User: The target is a NUDIX domain-containing protein from Eubacteriales: MRVLSSGGVIINNNLILLLKKYNGDYVLPKGRIERGESIQEAALREVKEESGITGEIKKYLGKIEYSFINKVRNIRIDKTVHFFLMSTKDTHTKPQSMEGFKTAKFYERDEAIKLMKYSQEREIIRKAIEEYDREKNEEK

The starting nanobody, numbered sequentially along its chain, is: QLQLVESGGGLVQAGGSMRLSCAASRNTLLLAMGWHRQAPGKQRELVAKIDFVGIYYADSVKGRFTISRDNTKNTVYLQMNSLKVEDTAVYYCAAYGLTPTYYYWGQGTQVTVSS

Backbone model:
């Protein structure tokens, strides 16, 4: 079964938005692409729904792919997640507790990497930092 | 400031074909692009949408309509085949995807399908 998702790395003043789940895991905001949505629209919607943050897409960061077994349905899930670098004008968060997100906070970049649960999302964060820094240097 | 200009609409007999074009005034590479339509007395509906990884079609047009884009010309196309009277509508080009509120619309082009 293939699942397509999209999400974002939001950077504001060198700080990176992470969600903390009630199980303690730190993750990037992301979710399923709905019927009739572009990957851009899904990323913006999921960031807003899960964290309360209104994002602005700056760059496409690429995708991650992984597989797992859904134990309830006993089926293989093949998941693809597209990620965008985003900025925001307002860092006030509202974590979506009913979907399992305890907190939504901005972290220093090195701390965000250490906290991130998944190695592929850590790599996406590193790409986001590289693109963010490159864009700042070009503005000089 | 992004401008979208549709062309190619008009009158066509049922069973016929027509191609719509939408020229953008500047680079649209980071954007998703699409076509919506509004028939008299109905709400505007999504017909087709394209981003750089995939394409969506409404069920009512699947297999009959094809969306494509030419990034070198900043142009998106809608090829409409096997047209039905029910396809009669004003067709609007759209660009979206940078912010939740960044939707940009063309002025629309009339497509009329006669029996």
């Amino acid at each position: 079964m293939r699942v397509l998702s999209s999400g974002g790395v939001i950077i504001n003043n060198n700080l990176i938005l992470l969600l903390k789940k009630y199980n303690g895991d730190y993750v990037l905001p992301k979710g399923r692409i709905e019927r009739g949505e572009s990957i851009q629209e899904a990323a913006l919607r999921e960031v807003k729904e899960e964290s309360g943050i209104t994002g602005e897409i700056k760059k496409y960061l690429g995708k991650i792919e992984y597989s797992f077994i859904n134990k309830v349905r006993n089926i293989r899930i093949d998941k693809t997640v597209h990620f965008f670098l985003m900025s925001t004008k307002d860092t006030h968060t509202k974590p979506q507790s009913m979907e399992g997100f305890k907190t939504a906070k901005f972290y220093e970049r090195d701390e965000a990497i250490k906290l991130m649960k998944y190695s592929q999302e850590r790599e996406i964060i590193r790409k986001a930092i590289e693109e963010y820094d490159r864009e700042k240097n070009e503005e000089k | 400031q992004l401008q979208l200009v549709e062309s190619g609409g008009g009158l066509v007999q049922a069973g016929g074909s027509m191609r719509l074009s939408c020229a953008a005034s500047r680079n649209t590479l980071l954007l998703a692009m699409g076509w919506h339509r509004q028939a008299p007395g109905k709400q505007r509906e999504l017909v087709a949408k394209i981003d750089f990884v995939g394409i969506y079609y409404a069920d009512s047009v699947k297999g009959r309509f094809t969306i494509s884009r030419d990034n070198t010309k900043n142009t998106v196309y809608l090829q409409m085949n096997s047209l039905k009277v029910e396809d009669t509508a004003v067709y609007y080009c759209a660009a979206y995807g940078l912010t939740p509120t960044y939707y940009y619309w063309g002025q629309g082009t009339q497509v009329t399908v006669s029996s």

Reply: All structures here are computer models, and the effects on binding are predicted from them rather than measured.

User: What does Thr99→Arg + Tyr103→Val do in the binder's CDR3?

Reply: The modelled interface improves, and both swaps are kept. The contacts do not explain why. Thr99 rests against target Glu56, whereas Arg99 sits near the like-charged target Lys89, and Val103 gives up Tyr103's hydrogen bond to target Glu41. Target Ile57 also loses its packing with binder Leu30 and its backbone hydrogen bond with binder Leu98.

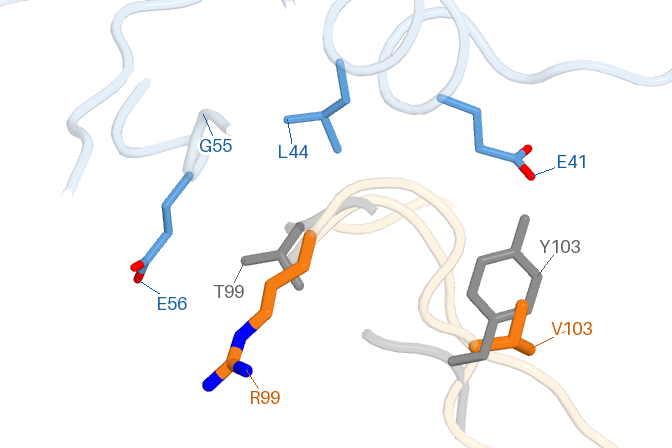
Thr99→Arg + Tyr103→Val, with old side chains gray, new ones orange, and target Glu41, Leu44, Gly55 and Glu56 blue. Dashes in these pictures mark polar contacts in a single prediction; a bond that most other predictions lack is treated as absent in the text.

User: What about Leu31→Phe in CDR1 + Tyr96→Leu in CDR3?

Reply: This variant is predicted to bind far more weakly. Leu31 only grazes target Gln40, while Tyr96 lies against target Glu41. The variant has no reliable pose, so its contacts are unknown. Either added bulk at 31 or the lost ring at 96 could be responsible.

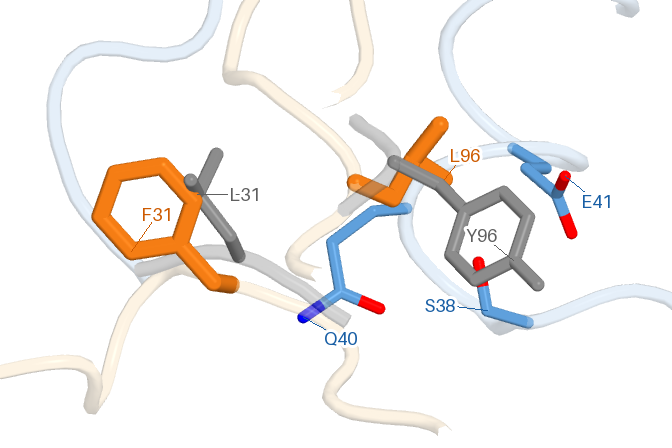
Leu31→Phe + Tyr96→Leu beside target Ser38, Gln40 and Glu41.

User: How does Ala32→Ser in CDR1 fare?

Reply: The modelled interface deteriorates sharply. Ala32 lightly touches target Ser38 and Gln40, and with serine the binder cannot be placed confidently. Only a hydroxyl is added, so this spot may tolerate little extra size or polarity.

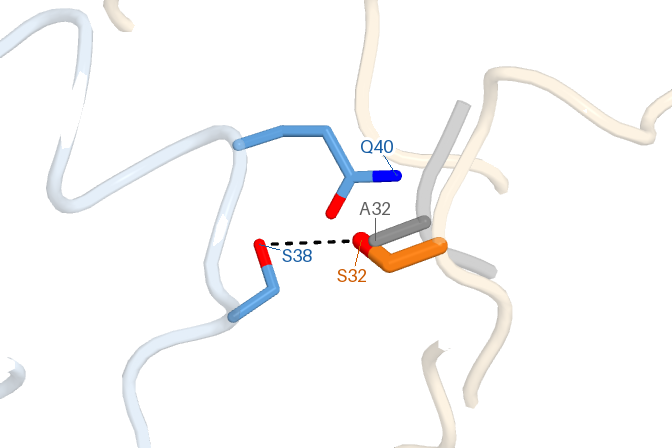
Ala32→Ser with target Ser38 and Gln40.

User: And Val53→Gly in CDR2 + Pro100→Leu in CDR3?

Reply: The pair is predicted to impair binding severely. Val53 nestles against target Ile39 and His82, and Pro100 against target Leu44 and Thr54. No dependable pose emerges afterward. Glycine removes a nonpolar side chain, and both swaps could loosen their loops, but the trial cannot separate their effects.

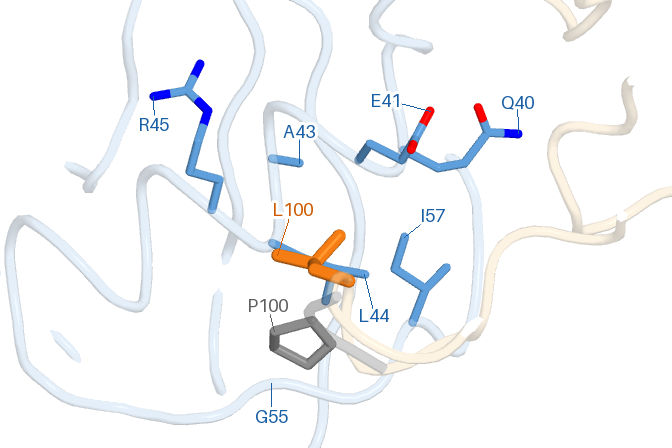
Pro100→Leu overlaid on the earlier pose, near target Leu44, Gly55 and Ile57.

User: What happens with Leu31→Ser + Asp51→Ile?

Reply: Binding is predicted to be much weaker, and the pose becomes uncertain. Asp51, in CDR2, fits against target Ser38 and Ile39 and hydrogen-bonds to the latter's backbone. Isoleucine's side chain cannot make that bond. This is a plausible cause, although shrinking Leu31 beside target Gln40 may contribute.

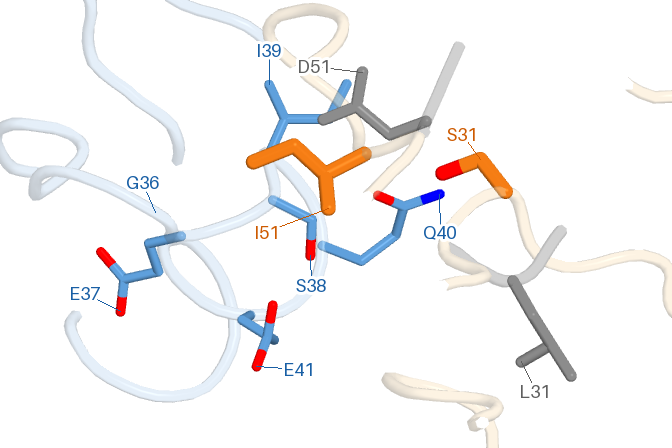
Leu31→Ser + Asp51→Ile overlaid on the earlier pose, near target Ser38, Ile39 and Gln40.

User: What does Phe52→Leu do in CDR2?

Reply: It is predicted to bind more tightly and becomes the best design so far. Phe52 contacts target Ile39, Gln40, Tyr60 and Phe84, and leucine keeps all but Ile39. A smaller, still hydrophobic side chain may fit more comfortably where the target's helix meets the aromatic residues of its strands.

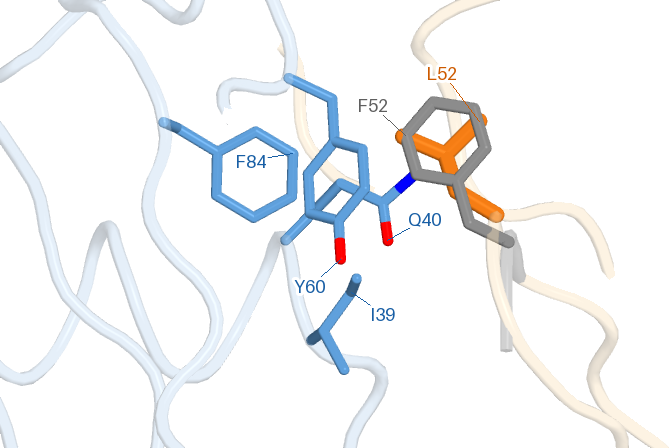
Phe52→Leu among target Ile39, Gln40, Tyr60 and Phe84.

User: And Lys49→Asn, also in CDR2?

Reply: The modelled interface deteriorates greatly, leaving no trustworthy pose. Lys49 forms a salt bridge with target Glu41, hydrogen-bonds to the backbone of target Gly36 and leans on target Ser38. Asparagine is neutral and probably too short to span these partners.

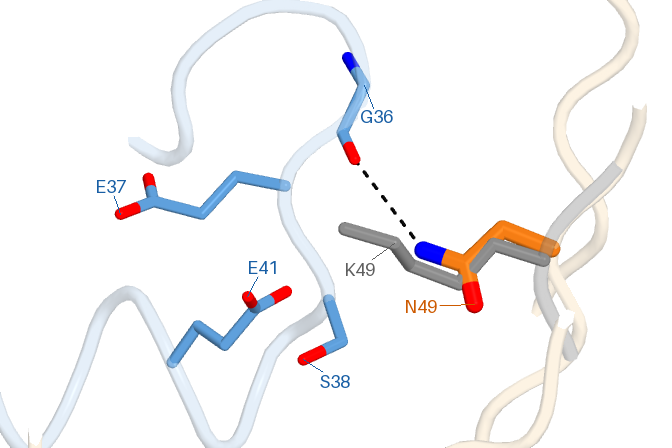
Lys49→Asn with target Gly36, Glu37, Ser38 and Glu41.

User: How about Leu31→Met + Tyr96→Gln?

Reply: These swaps are predicted to impair binding heavily, and the new contacts cannot be established. Methionine is a mild substitute for leucine beside target Gln40, so suspicion falls on losing the tyrosine ring against target Glu41. Neither swap is tested alone, however.

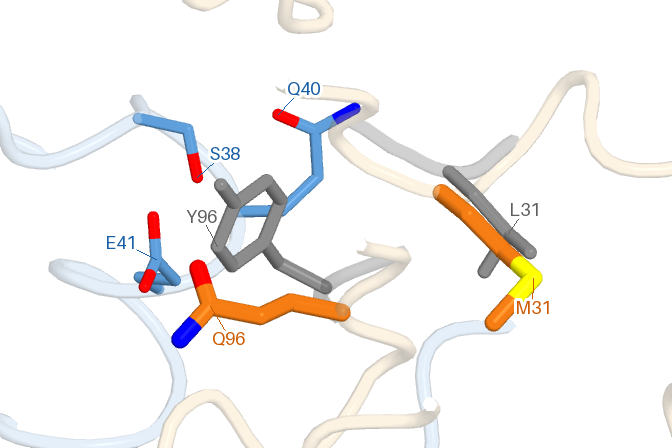
Leu31→Met + Tyr96→Gln overlaid on the earlier pose, near target Ser38, Gln40 and Glu41.

User: What comes of Gly97→Glu in CDR3?

Reply: The nanobody is predicted to bind far more weakly. Gly97 skims target Gln40, Leu44 and Ile57, while the variant finds no convincing placement. Glutamate may force bulk and charge into a close, partly nonpolar space, or disturb a bend that glycine allows.

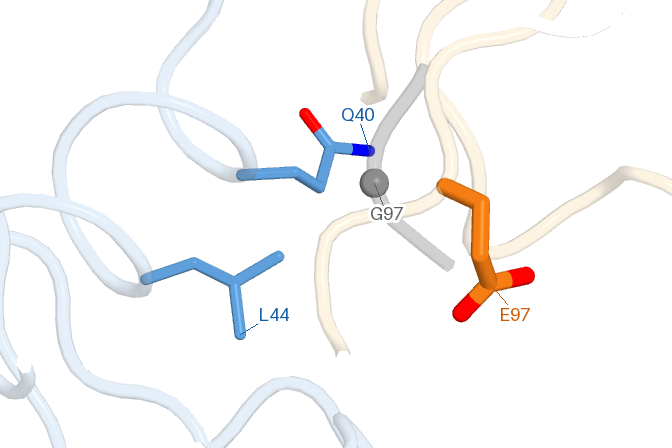
Gly97→Glu overlaid on the earlier pose, near target Gln40 and Leu44.

User: What about Leu52→Asp + Tyr96→Thr?

Reply: The modelled interface deteriorates badly, with no clear pose. Aspartate would put a charge where Leu52 meets target Tyr60 and Phe84, and threonine would offer target Glu41 less surface than tyrosine does. Either could account for the result.

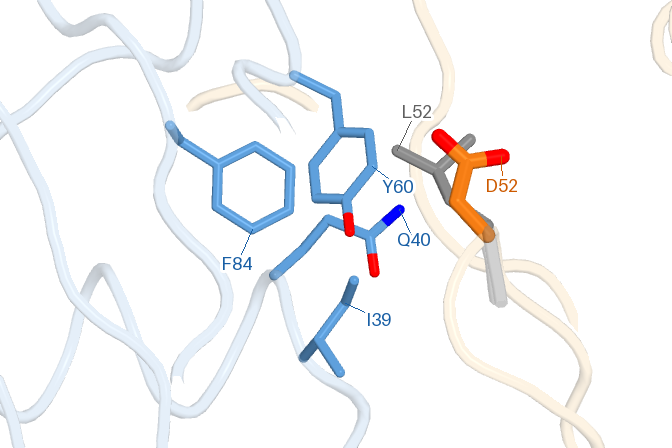
Leu52→Asp overlaid on the earlier pose, among target Ile39, Gln40, Tyr60 and Phe84.

User: How does Ala32→Lys turn out?

Reply: It is predicted to impair binding greatly. A long, charged side chain replaces the methyl beside target Ser38 and Gln40, and the binder's placement becomes unreliable. Together with the serine trial, this suggests a need for something small and nonpolar.

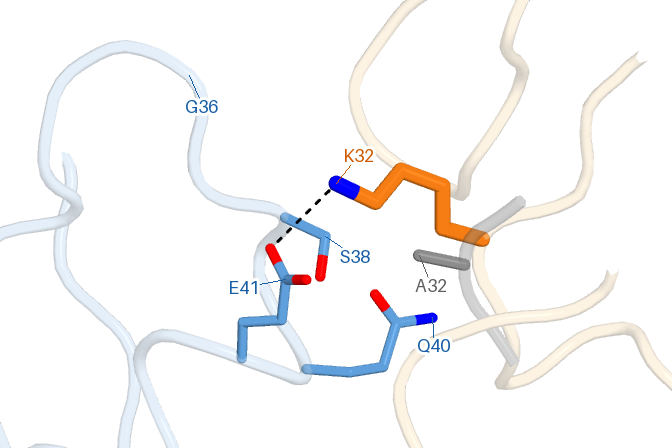
Ala32→Lys with target Gly36, Ser38, Gln40 and Glu41.

User: And Leu98→Trp in CDR3?

Reply: Much weaker binding is predicted. In the best design so far, Leu98 only brushes target Leu44 and Gly55, and tryptophan yields no credible pose. Light contact need not mean spare room, and the large ring may crowd the target or reshape the loop.

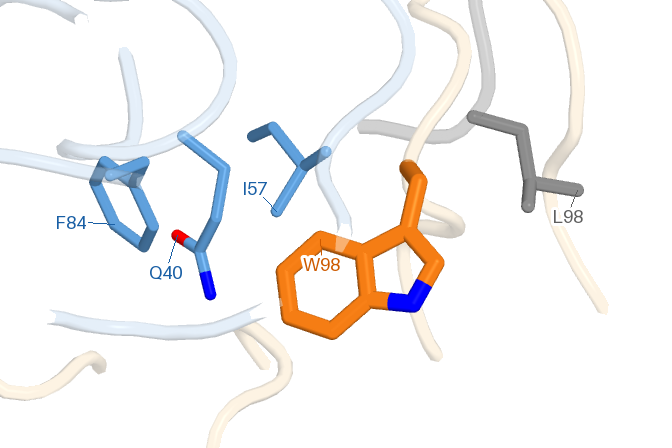
Leu98→Trp with target Gln40, Ile57 and Phe84.

User: What does Gly97→Leu + Arg99→Asn do?

Reply: The modelled interface deteriorates steeply, and the pose is unresolved. Arg99 makes only glancing contact with target Leu44, which Gly97 also approaches. Since both glutamate and uncharged leucine at 97 accompany large losses, size or backbone shape may be the issue, though Asn99 could share the blame.

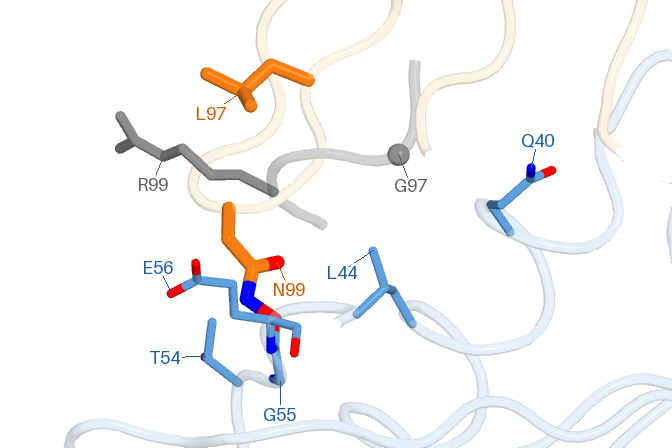
Gly97→Leu + Arg99→Asn near target Gln40, Leu44, Thr54 and Glu56.

User: How does Leu52→Tyr compare?

Reply: It is predicted to bind more weakly, so leucine stays. Tyrosine still meets target Tyr60 and Phe84 but trades target Gln40 for Ile39, and binder Arg99 comes near the positive target Lys89. As with phenylalanine, a ring seems to suit this patch less well than leucine does.

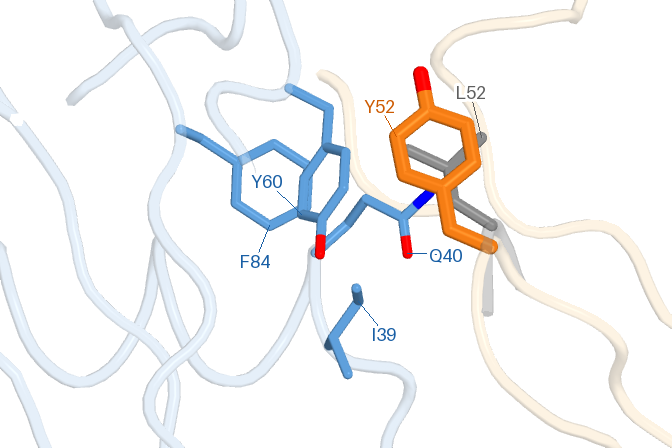
Leu52→Tyr among target Ile39, Gln40, Tyr60 and Phe84.

User: What about Tyr102→Glu in CDR3?

Reply: The swap is predicted to improve binding and is carried forward. Neither residue at 102 touches the target consistently, but binder Leu98 now packs against target Ile57 and regains their backbone hydrogen bond, while binder Arg99 settles against target Glu56. The effect appears indirect, perhaps through the shape of CDR3.

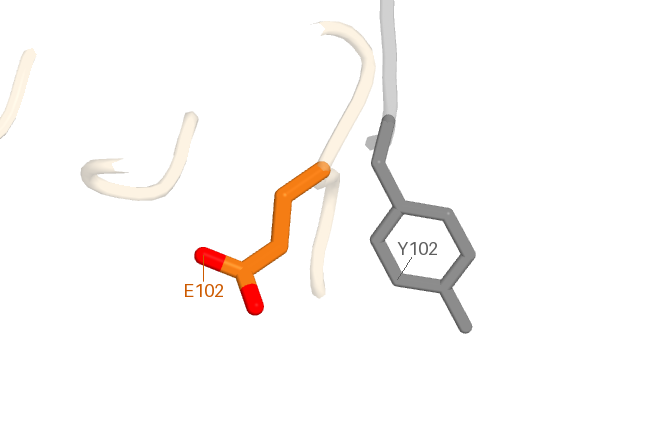
Tyr102→Glu, with no target residue close enough to draw.

User: What happens with Asp51→Asn?

Reply: The modelled interface deteriorates severely, and no reliable pose remains. Asp51 hydrogen-bonds to the backbone of target Ile39 at the start of a helix, where exposed NH groups favor a negative partner. Asparagine is nearly the same size, which suggests that the charge matters.

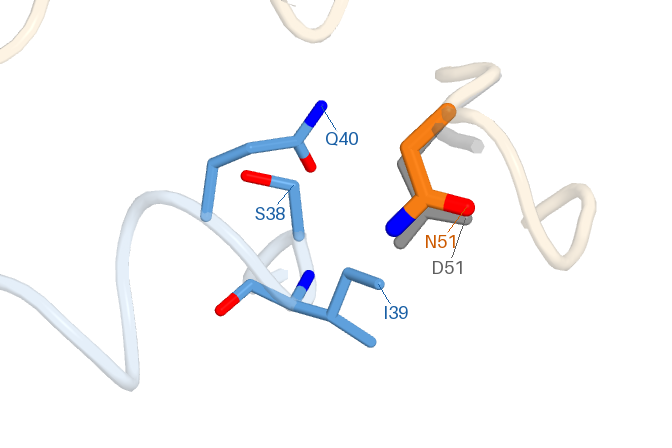
Asp51→Asn overlaid on the earlier pose, near target Ser38, Ile39 and Gln40.

User: And Asp51→Lys?

Reply: This variant is predicted to bind far more weakly and cannot be positioned with confidence. Lysine's side chain cannot accept the hydrogen bond from target Ile39, and its length and positive charge probably suit the start of that helix poorly.

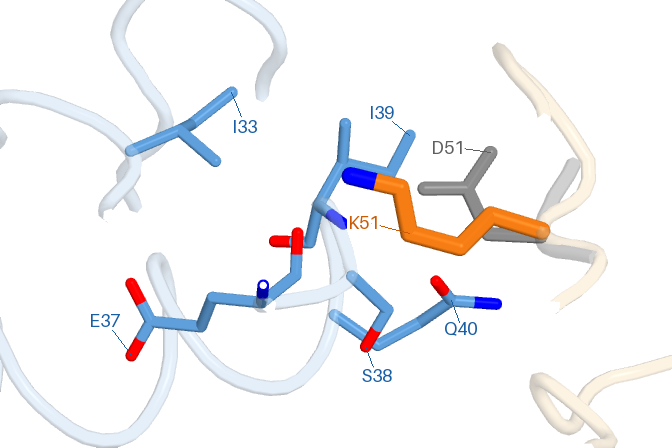
Asp51→Lys overlaid on the earlier pose, near target Glu37, Ser38, Ile39 and Gln40.

User: What does Lys49→Asn do now that the binder carries Glu102?

Reply: It is again predicted to impair binding greatly, with an uncertain pose. The change in CDR3 apparently cannot make up for losing lysine's links to target Gly36, Ser38 and Glu41.

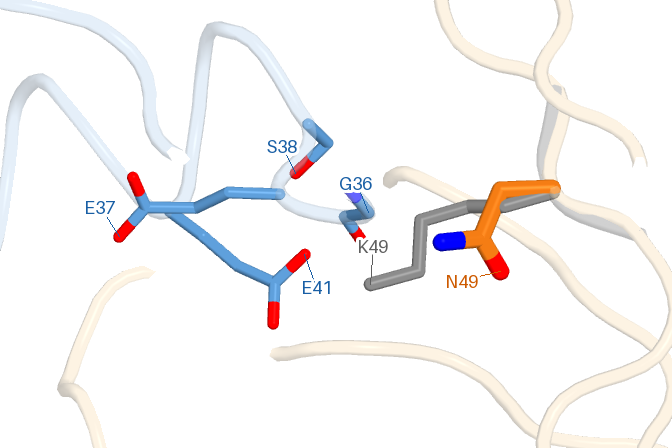
Lys49→Asn overlaid on the earlier pose, near target Gly36, Glu37, Ser38 and Glu41.

User: Which design is best overall?

Reply: The one carrying Phe52→Leu + Thr99→Arg + Tyr102→Glu + Tyr103→Val: QLQLVESGGGLVQAGGSMRLSCAASRNTLLLAMGWHRQAPGKQRELVAKIDLVGIYYADSVKGRFTISRDNTKNTVYLQMNSLKVEDTAVYYCAAYGLRPTEVYWGQGTQVTVSS

It is predicted to bind far more tightly than the start. Its interface is modelled with confidence and includes a salt bridge between binder Arg99 and target Glu56.

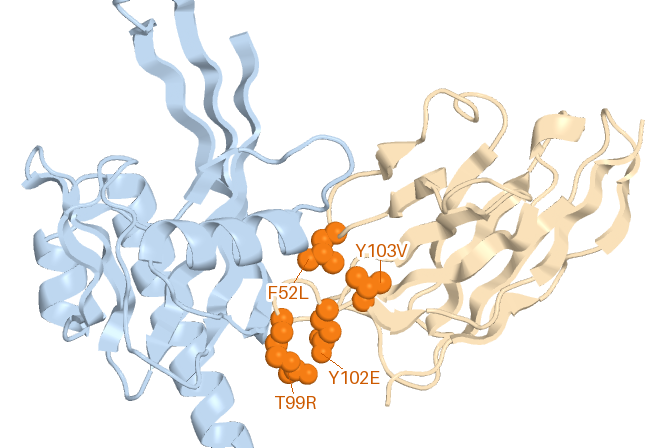
The final complex, with the target pale blue, the binder pale orange and side chains that differ from the start as orange spheres.

User: What does this target want from a binder?

Reply: The predictions favor two charged anchors in CDR2: Lys49, reaching target Glu41 and the Gly36 backbone, and Asp51, meeting the helix at target Ile39. Next to them they favor hydrophobic packing, with leucine preferred over a ring at 52 against target Tyr60 and Phe84.

Binder Val53, Tyr96 and Pro100 add packing and look worth keeping, though they change only in paired swaps. Binder Leu30 bonds through its backbone to target Gln40, and binder Tyr56 and Asp59 engage target Arg35, but these go untested. In CDR3, the favored arrangement sets Leu98 and Arg99 along the target strand at Ile57 and Glu56, with Glu102 apparently helping from a distance.

The predictions argue against neutralizing either anchor, reversing the charge at 51, or enlarging binder Ala32, Gly97 or Leu98, even where their contacts look slight.